The target is the 17.2 kDa protein 1 in RecA 5'region from Betaproteobacteria, possibly just one domain of it.

Target sequence: MLQNISKKFIDQNFLLGVAESCTGGLLAKKITDESGSSSWFDCGFVTYSNESKIRMLGVNIESIEEFGAVSREVAQEMAIGVQKNSRAIFSISITGIAGPNGGSLEKPVGTVHVCFAFKENVLKDYKLELSGERSSIREQTVSFIIEELDKLTFSDQI

Starting minibinder: QEPLTQEQMTLIKILGQIPVENARRIAKKEGFTMEQLKRALKYMEENGQKEAAKNLKKKIEELSQ

Folding the sequences together gives this model.
Amino acid sequence: MLQNISKKFIDQNFLLGVAESCTGGLLAKKITDESGSSSWFDCGFVTYSNESKIRMLGVNIESIEEFGAVSREVAQEMAIGVQKNSRAIFSISITGIAGPNGGSLEKPVGTVHVCFAFKENVLKDYKLELSGERSSIREQTVSFIIEELDKLTFSDQI
Amino acid sequence: QEPLTQEQMTLIKILGQIPVENARRIAKKEGFTMEQLKRALKYMEENGQKEAAKNLKKKIEELSQ
């Protein structure tokens, strides 16, 4: 999967950037597990606090106040912020609740929002409702993203 | 009429793979005309990109509503 993904980016000469909160850099680690990732991966932002989302990615404080940091709206702003603050033309953002604490009735532990963006356009939004312990929720999030990115066709090859 | 750039062709290919409301918003923002979308479809068909062409053809129909 990862080798197919890297080929798509390299063939198009596209750079990927990521923004992570609850996954703590696990997506960036997965992407960089293979040598040569610098040819298609530009950077990762680990914006764990609300302040870092605002300062590093330009997330609107009003969006955090109205929708919460774990929301479709904040995930979208994070993904766009990656592109505005890096060389990436394709970006992926993650914000969620890995637990064991921090959940609510409306947003239980395992709620994770993911956004894919390309050329400053939001392509897809995902709301994941995952189960398990903190480490498992983080790993499931990254696995989901790799699978969805592998499915997306954007080179001349299928 | 100007040729589509590599980035524009890539984005149009992606339009066939995302929800129609997102595709409509992106096409409007990028200024893609129906003619450009149909030209991209023809290119995909001529170059053997069958799944991408199928997806885009269906999306064009949805966008025409």
């Amino acid at each position: 999967m990862l080798q197919n993904i890297s080929k798509k980016f390299i063939d198009q000469n596209f750079l990927l950037g990521v923004a992570e909160s609850c996954t703590g850099g696990l997506l960036a680690k997965k992407i960089t597990d293979e040598s040569g990732s610098s040819s298609w991966f530009d950077c990762g932002f680990v914006t764990y606090s609300n302040e870092s989302k605002i300062r590093m990615l330009g997330v609107n404080i009003e969006s955090i106040e109205e929708f919460g940091a774990v929301s479709r709206e904040v995930a979208q702003e994070m993904a766009i912020g990656v592109q505005k603050n890096s060389r990436a033309i394709f970006s992926i953002s993650i914000t969620g609740i890995a637990g064991p604490n921090g959940g609510s009735l409306e947003k239980p532990v395992g709620t994770v929002h993911v956004c894919f963006a390309f050329k400053e356009n939001v392509l897809k939004d995902y709301k994941l409702e995952l189960s398990g312990e903190r480490s498992s929720i983080r790993e499931q999030t990254v696995s989901f993203i790799i699978e969805e990115l592998d499915k997306l066709t954007f080179s001349d090859q299928i | 009429q100007e040729p589509l750039t590599q980035e524009q062709m890539t984005l149009i290919k992606i339009l066939g793979q995302i929800p129609v409301e997102n595709a409509r918003r992106i096409a409007k923002k990028e200024g893609f005309t129906m003619e450009q979308l149909k030209r991209a479809l023809k290119y995909m068909e001529e170059n053997g990109q069958k799944e991408a062409a199928k997806n885009l053809k269906k999306k064009i129909e949805e966008l025409s509503q």

Nothing here has been tested at the bench, so all structures and all effects on binding are model predictions.

## Step 1: Position 14

Ile14Leu outperforms the starting design in silico. Binder Ile14, on helix 1, rests against a hydrophobic patch formed by the target's Phe118, Leu123 and Phe154. Leucine keeps those contacts and also reaches target Leu152, although binder Arg25 loses its hydrogen bond to the backbone of target Val122. Leucine branches farther from the backbone than isoleucine, which probably fits this patch better, and it also favors a helix. This variant becomes the working design.

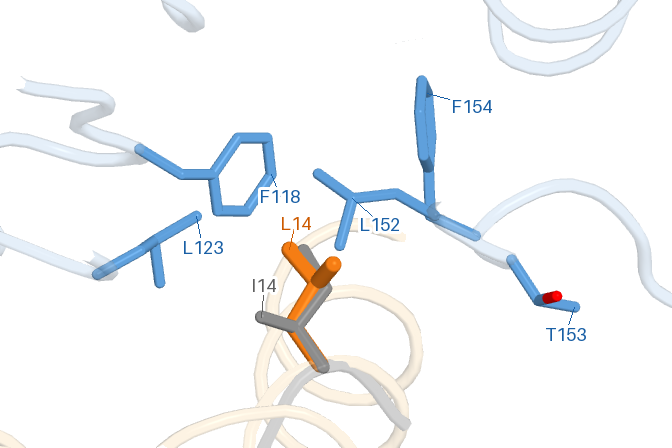
Ile14Leu beside target Phe118, Leu123, Leu152 and Phe154, with the old side chain gray, the new one orange and target residues blue. Here and below, any dashes link polar atoms that lie close in one sampled model; only those that persist from model to model count as bonds in the text.

## Step 2: Positions 10 and 22

Thr10Lys + Asn22His is predicted to impair binding severely. In the working design, Thr10 on helix 1 lies against the target's Phe14, Phe118 and Phe154, while Asn22 on helix 2 hydrogen-bonds to the backbone of target Leu123. The variant cannot be placed reliably on the target, so its contacts are unknown. Lysine may bring a charge into an aromatic cluster, and histidine may miss the backbone bond, but the effects cannot be separated. Both swaps are dropped.

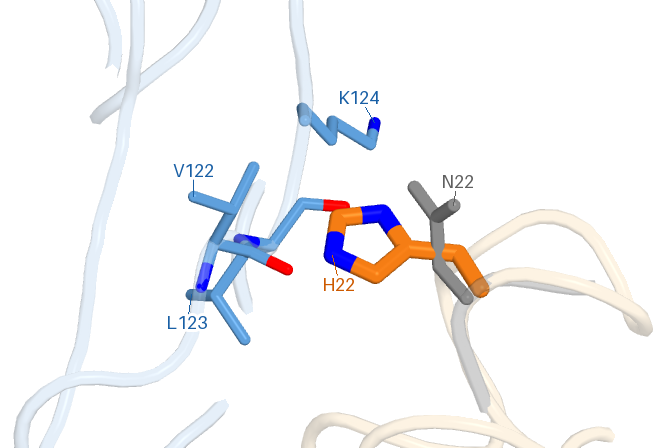
Asn22His near target Val122, Leu123 and Lys124, with the variant overlaid on the earlier design's pose.

## Step 3: Position 14

Leu14Phe underperforms the working design in silico. The ring touches the same target residues as leucine (Phe118, Leu123, Leu152 and Phe154) and extends to Phe90 as well. The contacts alone therefore don't explain the loss. One possibility is that a large, rigid ring fits less comfortably here than a branched aliphatic side chain. Leu14 stays.

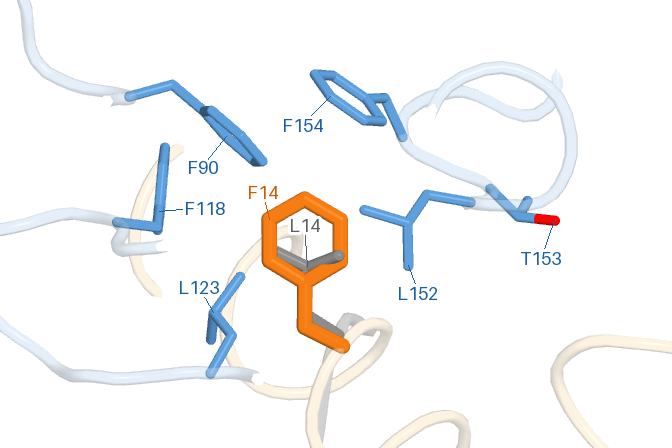
Leu14Phe among target Phe90, Phe118, Leu123, Leu152 and Phe154.

## Step 4: Position 14

With Leu14Glu, the design underperforms in silico by a wide margin. No trustworthy binding mode emerges. If glutamate sat where leucine does, its carboxylate would be surrounded by the target's phenylalanines and leucines, giving up water with little compensation. That cost is the likely reason, and the swap is discarded.

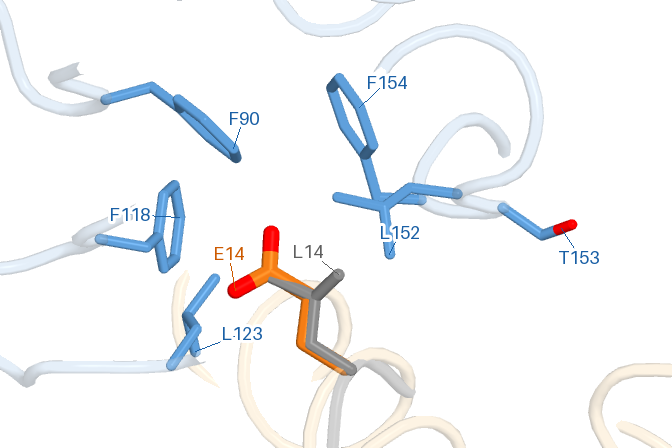
Leu14Glu, superimposed on the earlier design's pose, near target Phe118, Leu123, Leu152 and Phe154.

## Step 5: Positions 13, 18 and 30

Lys13Arg + Ile18Tyr + Glu30His is predicted to impair binding greatly. Binder Lys13 on helix 1 lies along target Thr153 and Phe154, hydrogen-bonds to the Ser155 backbone and forms a salt bridge with Asp156. Binder Ile18, in the loop after that helix, leans on target Leu123 and Lys124. On helix 2, Glu30 pairs with target Lys119 and hydrogen-bonds to Asn121.

The variant's placement is too uncertain to show what survives. Arginine keeps the positive charge, but tyrosine adds bulk and histidine removes a negative charge. Any of them could contribute, and none is kept.

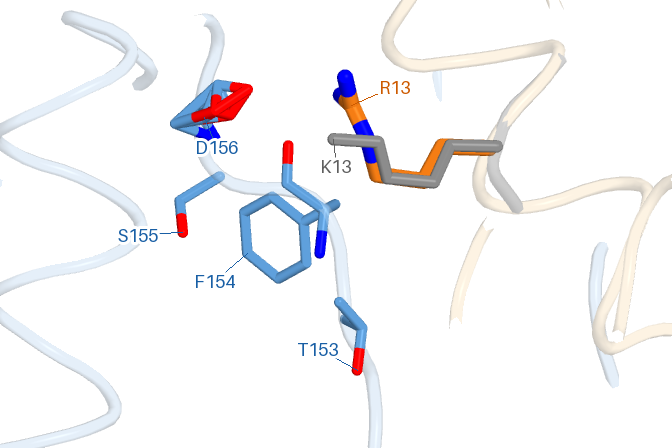
Lys13Arg near target Thr153, Phe154, Ser155 and Asp156, with the variant set onto the earlier design's pose.

## Step 6: Positions 11 and 29

The pair Leu11Met + Lys29Tyr strongly underperforms in silico. On helix 1, methionine retains Leu11's contact with target Phe118 and adds Lys119. On helix 2, tyrosine still touches target Asn121 but lacks Lys29's hydrogen bond to the Glu120 backbone.

The start of helix 1 changes too. Binder Gln6 loses its hydrogen bonds to target Gln12, and binder Glu7 leaves target Phe14 while gaining a salt bridge with Lys119. The lost hydrogen bonds may outweigh the new contacts, though neither swap can be singled out. The working design is unchanged.

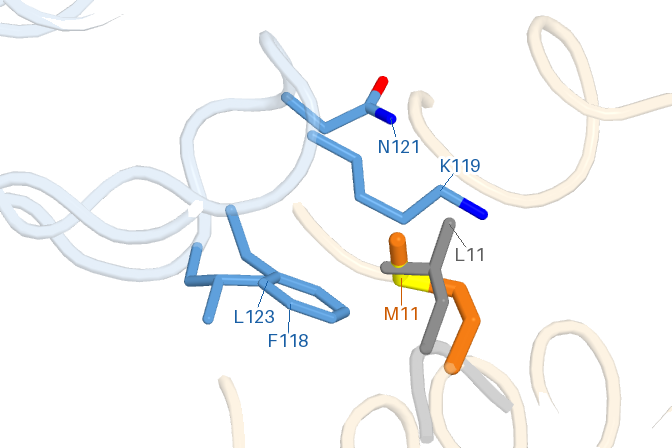
Leu11Met beside target Phe118, Lys119, Asn121 and Leu123.

## Step 7: Positions 6, 14 and 26

A large predicted impairment of binding follows Gln6Glu + Leu14Ile + Ile26Met. The model finds no convincing arrangement for this complex. Glutamate lacks the amide hydrogens that binder Gln6 can donate to target Gln12, and methionine puts a longer, more flexible chain where Ile26 on helix 2 meets target Asn121. Isoleucine at 14 undoes the first step, but the starting design docks with it, so that reversal seems unlikely to be the whole explanation. None of these is carried forward.

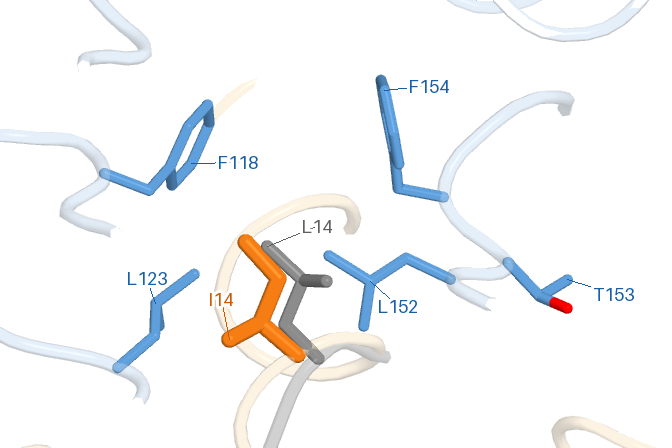
Leu14Ile, shown on the earlier design's pose, with target Phe118, Leu123, Leu152 and Phe154.

## Step 8: Positions 18, 29 and 43

Ile18Val + Lys29Ser + Tyr43Gln underperforms badly in silico. Without a dependable docked structure, the reasons are guesses. Valine offers less surface to target Leu123 and Lys124 than Ile18, and serine is probably too short for Lys29's bond to the target's Glu120 backbone. Binder Tyr43, on helix 3, has no persistent contact with the target but might support the binder's own fold. The swaps are set aside.

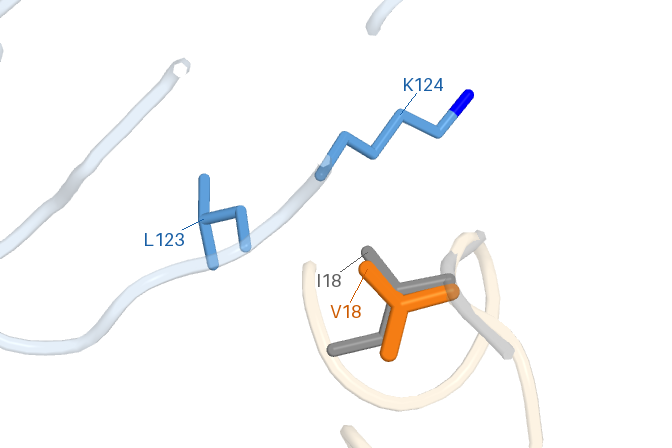
Ile18Val next to target Leu123 and Lys124, with the variant mapped onto the earlier design's pose.

## Step 9: Position 17

On its own, Gln17Leu is predicted to impair binding sharply. Binder Gln17, at the end of helix 1, lies against target Leu152 and Thr153 and hydrogen-bonds to the Thr153 backbone. Leucine is similar in size, but its side chain cannot make that bond, and the variant has no reliable position on the target. This suggests that the amide helps anchor the helix to the target's loop. Gln17 is retained.

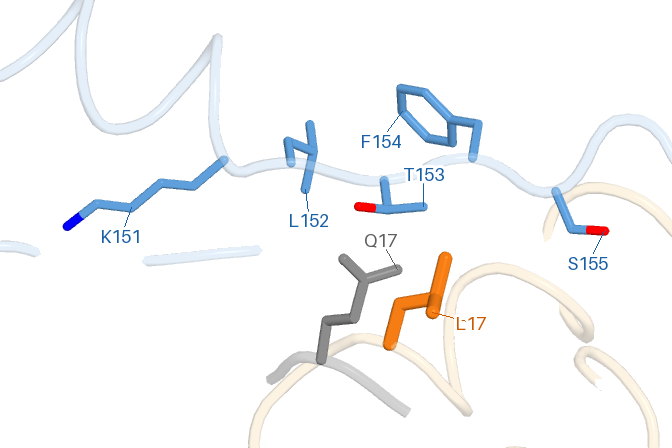
Gln17Leu alongside the target segment from Lys151 to Ser155.

## Step 10: Positions 17, 26 and 30

In silico, Gln17Asn + Ile26Lys + Glu30Tyr underperforms heavily. Again the complex is too uncertain to read. Asparagine keeps the amide but is one carbon shorter, so it may not reach the backbone of target Thr153. Lysine at 26 adds a positive charge beside target Asn121, and tyrosine at 30 cannot form the salt bridge with target Lys119. The cause is unresolved, and the working design stands.

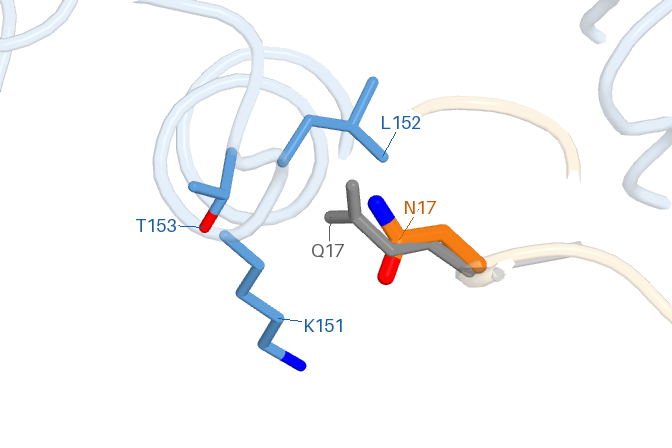
Gln17Asn near target Lys151, Leu152 and Thr153, with the variant overlaid on the earlier design's pose.

## Step 11: Positions 13 and 26

Lys13Tyr + Ile26Val is predicted to improve binding. Tyrosine lies against target Phe154 and Ser155, giving up lysine's contact with Thr153, its hydrogen bond to the Ser155 backbone and its salt bridge with Asp156. Val26 touches target Asn121 as isoleucine did. Nearby, binder Asn22 gains packing against target Leu123, while binder Lys29 loses its packing against Asn121.

Aromatic contact with Phe154 may be worth more than the salt bridge, since charge pairs at a surface compete with water. Neither swap is tested alone, however, and both enter the working design.

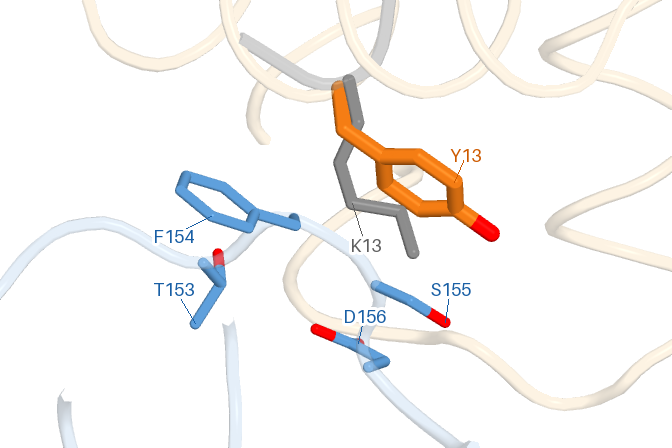
Lys13Tyr beside target Thr153, Phe154, Ser155 and Asp156.

## Step 12: Positions 10, 26 and 59

Thr10Val + Val26Ile + Lys59Val outperforms the working design in silico. Valine has threonine's shape with a methyl in place of the hydroxyl, which plausibly suits the target's Phe14, Phe118 and Phe154. It keeps those contacts and also touches target Gln12. The restored Ile26 still meets target Asn121, and position 59 on helix 4 has no lasting target contact before or after.

Elsewhere, binder Arg25 regains its bond to the target's Val122 backbone and Lys29 its packing against Asn121. Binder Gln17 and Asn22 lose packing against target Thr153 and Leu123, respectively. The gain belongs to the set as a whole, which is carried forward.

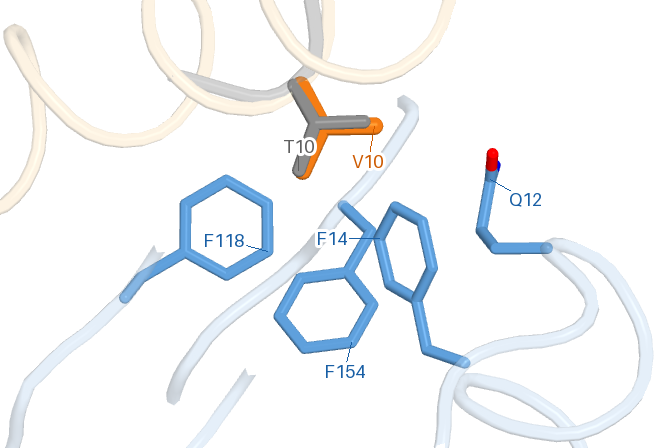
Thr10Val among target Gln12, Phe14, Phe118 and Phe154.

## Step 13: Positions 7 and 30

Glu7Asp + Glu30Asp leaves predicted binding essentially unchanged. Both swaps keep the charge and shorten the side chain. Asp7 on helix 1 still contacts target Phe14, Ile89 and Lys119, but Asp30 only grazes Lys119 and Asn121, losing the salt bridge and hydrogen bond.

Binder Met9 picks up target Asp156 and Ile158, and binder Ile12 also reaches Ile158. Meanwhile binder Leu14 loses target Leu123, Arg25 its bond to Val122, and Lys29 its packing against Asn121. These gains and losses may cancel. The working design keeps both glutamates.

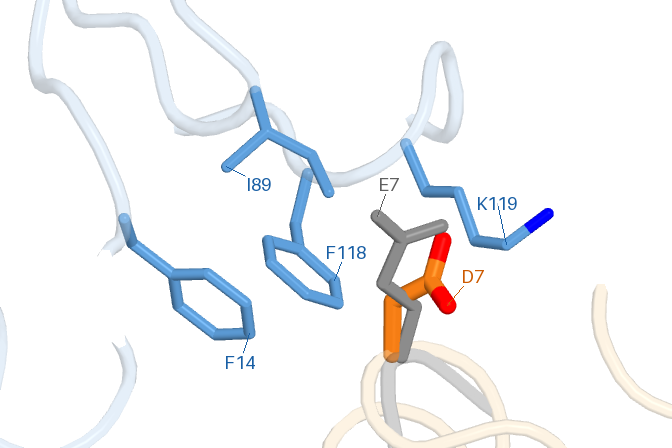
Glu7Asp near target Phe14, Ile89, Phe118 and Lys119.

## Step 14: Position 6

The model predicts that Gln6Met impairs binding. Binder Gln6 hydrogen-bonds to both the side chain and backbone of target Gln12, whereas methionine merely brushes that residue. Binder Lys29 also loses its packing against target Asn121. This end of helix 1 appears to need a hydrogen-bonding group more than extra hydrophobic surface, so Gln6 remains.

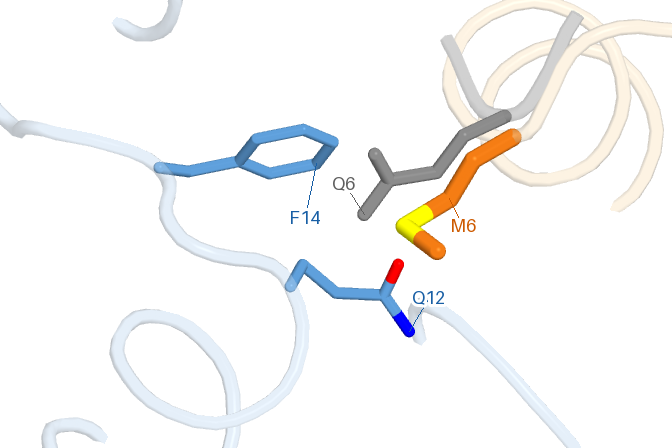
Gln6Met next to target Gln12 and Phe14.

## Step 15: Position 17

Gln17Arg is predicted to impair binding drastically. In the working design, Gln17 touches target Leu152, hydrogen-bonds to the side chain and backbone of Thr153, and bonds through its own backbone to Lys124. Arginine holds no consistent contact with the target. Binder Leu14 also comes away from target Phe118 and Phe154, and binder Arg25 loses its bond to Val122, suggesting that the whole binder shifts. As with leucine, removing the amide seems to release an anchor, and the swap is rejected.

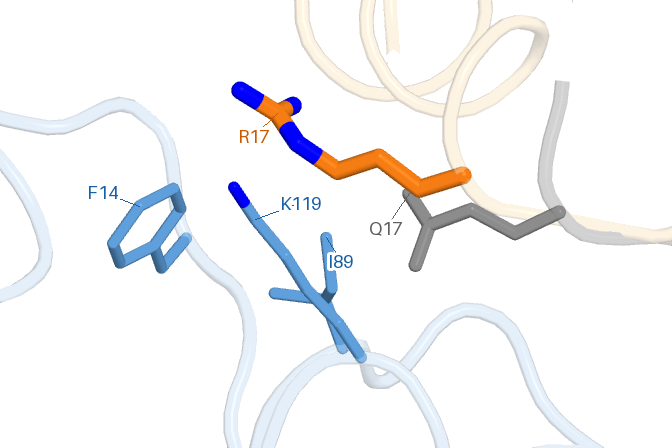
Gln17Arg with target Phe14, Ile89 and Lys119, the old binder being superimposed on the new pose.

## Step 16: Position 50

Lys50Arg performs about the same as the working design in silico. Neither side chain, on binder helix 4, makes sustained contact with the target, and the charge is preserved, so little change is unsurprising. Lys50 is kept.

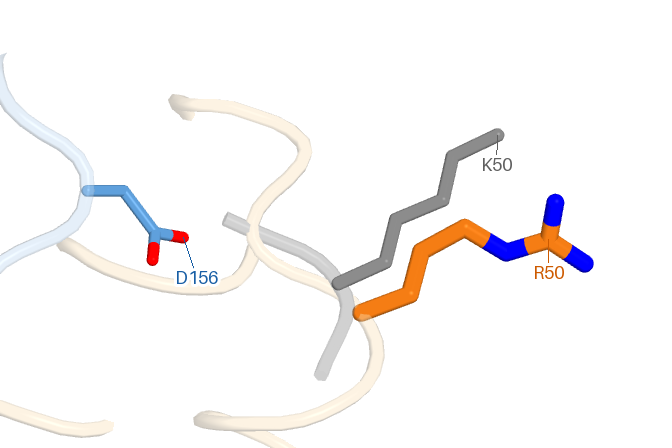
Lys50Arg shown with target Asp156.

## The final design and the target's preferences

The best design is the one from step 12, which far outperforms the start in silico and has a confidently modelled interface. Its net swaps are Thr10Val + Lys13Tyr + Ile14Leu + Lys59Val.

Final minibinder: QEPLTQEQMVLIYLLGQIPVENARRIAKKEGFTMEQLKRALKYMEENGQKEAAKNLKKVIEELSQ

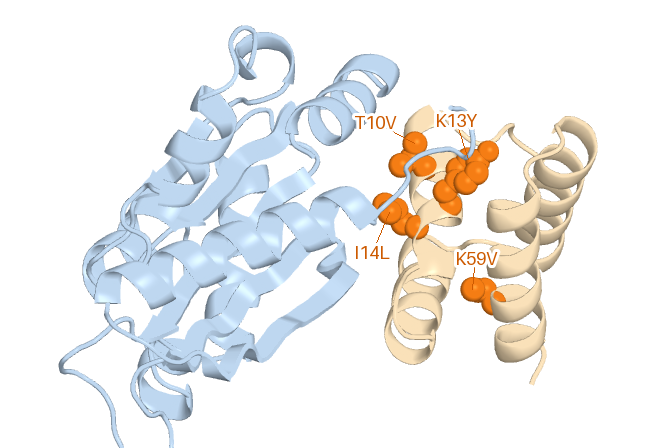
The final complex, with the target pale blue, the binder pale orange and side chains that differ from the start as orange spheres.

The predictions favor a hydrophobic face on binder helix 1 against the target's Phe14, Phe118, Leu123, Leu152 and Phe154. At binder position 14, leucine is preferred to isoleucine or phenylalanine, and glutamate is strongly disfavored. Val10, Leu11 and Tyr13 complete this face, with Ile18 just beyond, although the support for Val10 and Tyr13 comes only from combined swaps.

At either end of that face, the predictions favor glutamine: binder Gln6 for target Gln12, and binder Gln17 for target Thr153. Helix 2 follows the target's Lys119 to Leu123 stretch, with Asn22, Arg25 and Lys29 bonding to its backbone, Ile26 resting on Asn121 and Glu30 pairing with Lys119. These helix 2 residues are never changed singly, so their individual importance is less certain, and a variant lacking the Glu30 salt bridge holds level.

For predicted binding, the main things to avoid are charge in the hydrophobic patch, a bulky ring at position 14 and the loss of either anchoring glutamine, especially Gln17.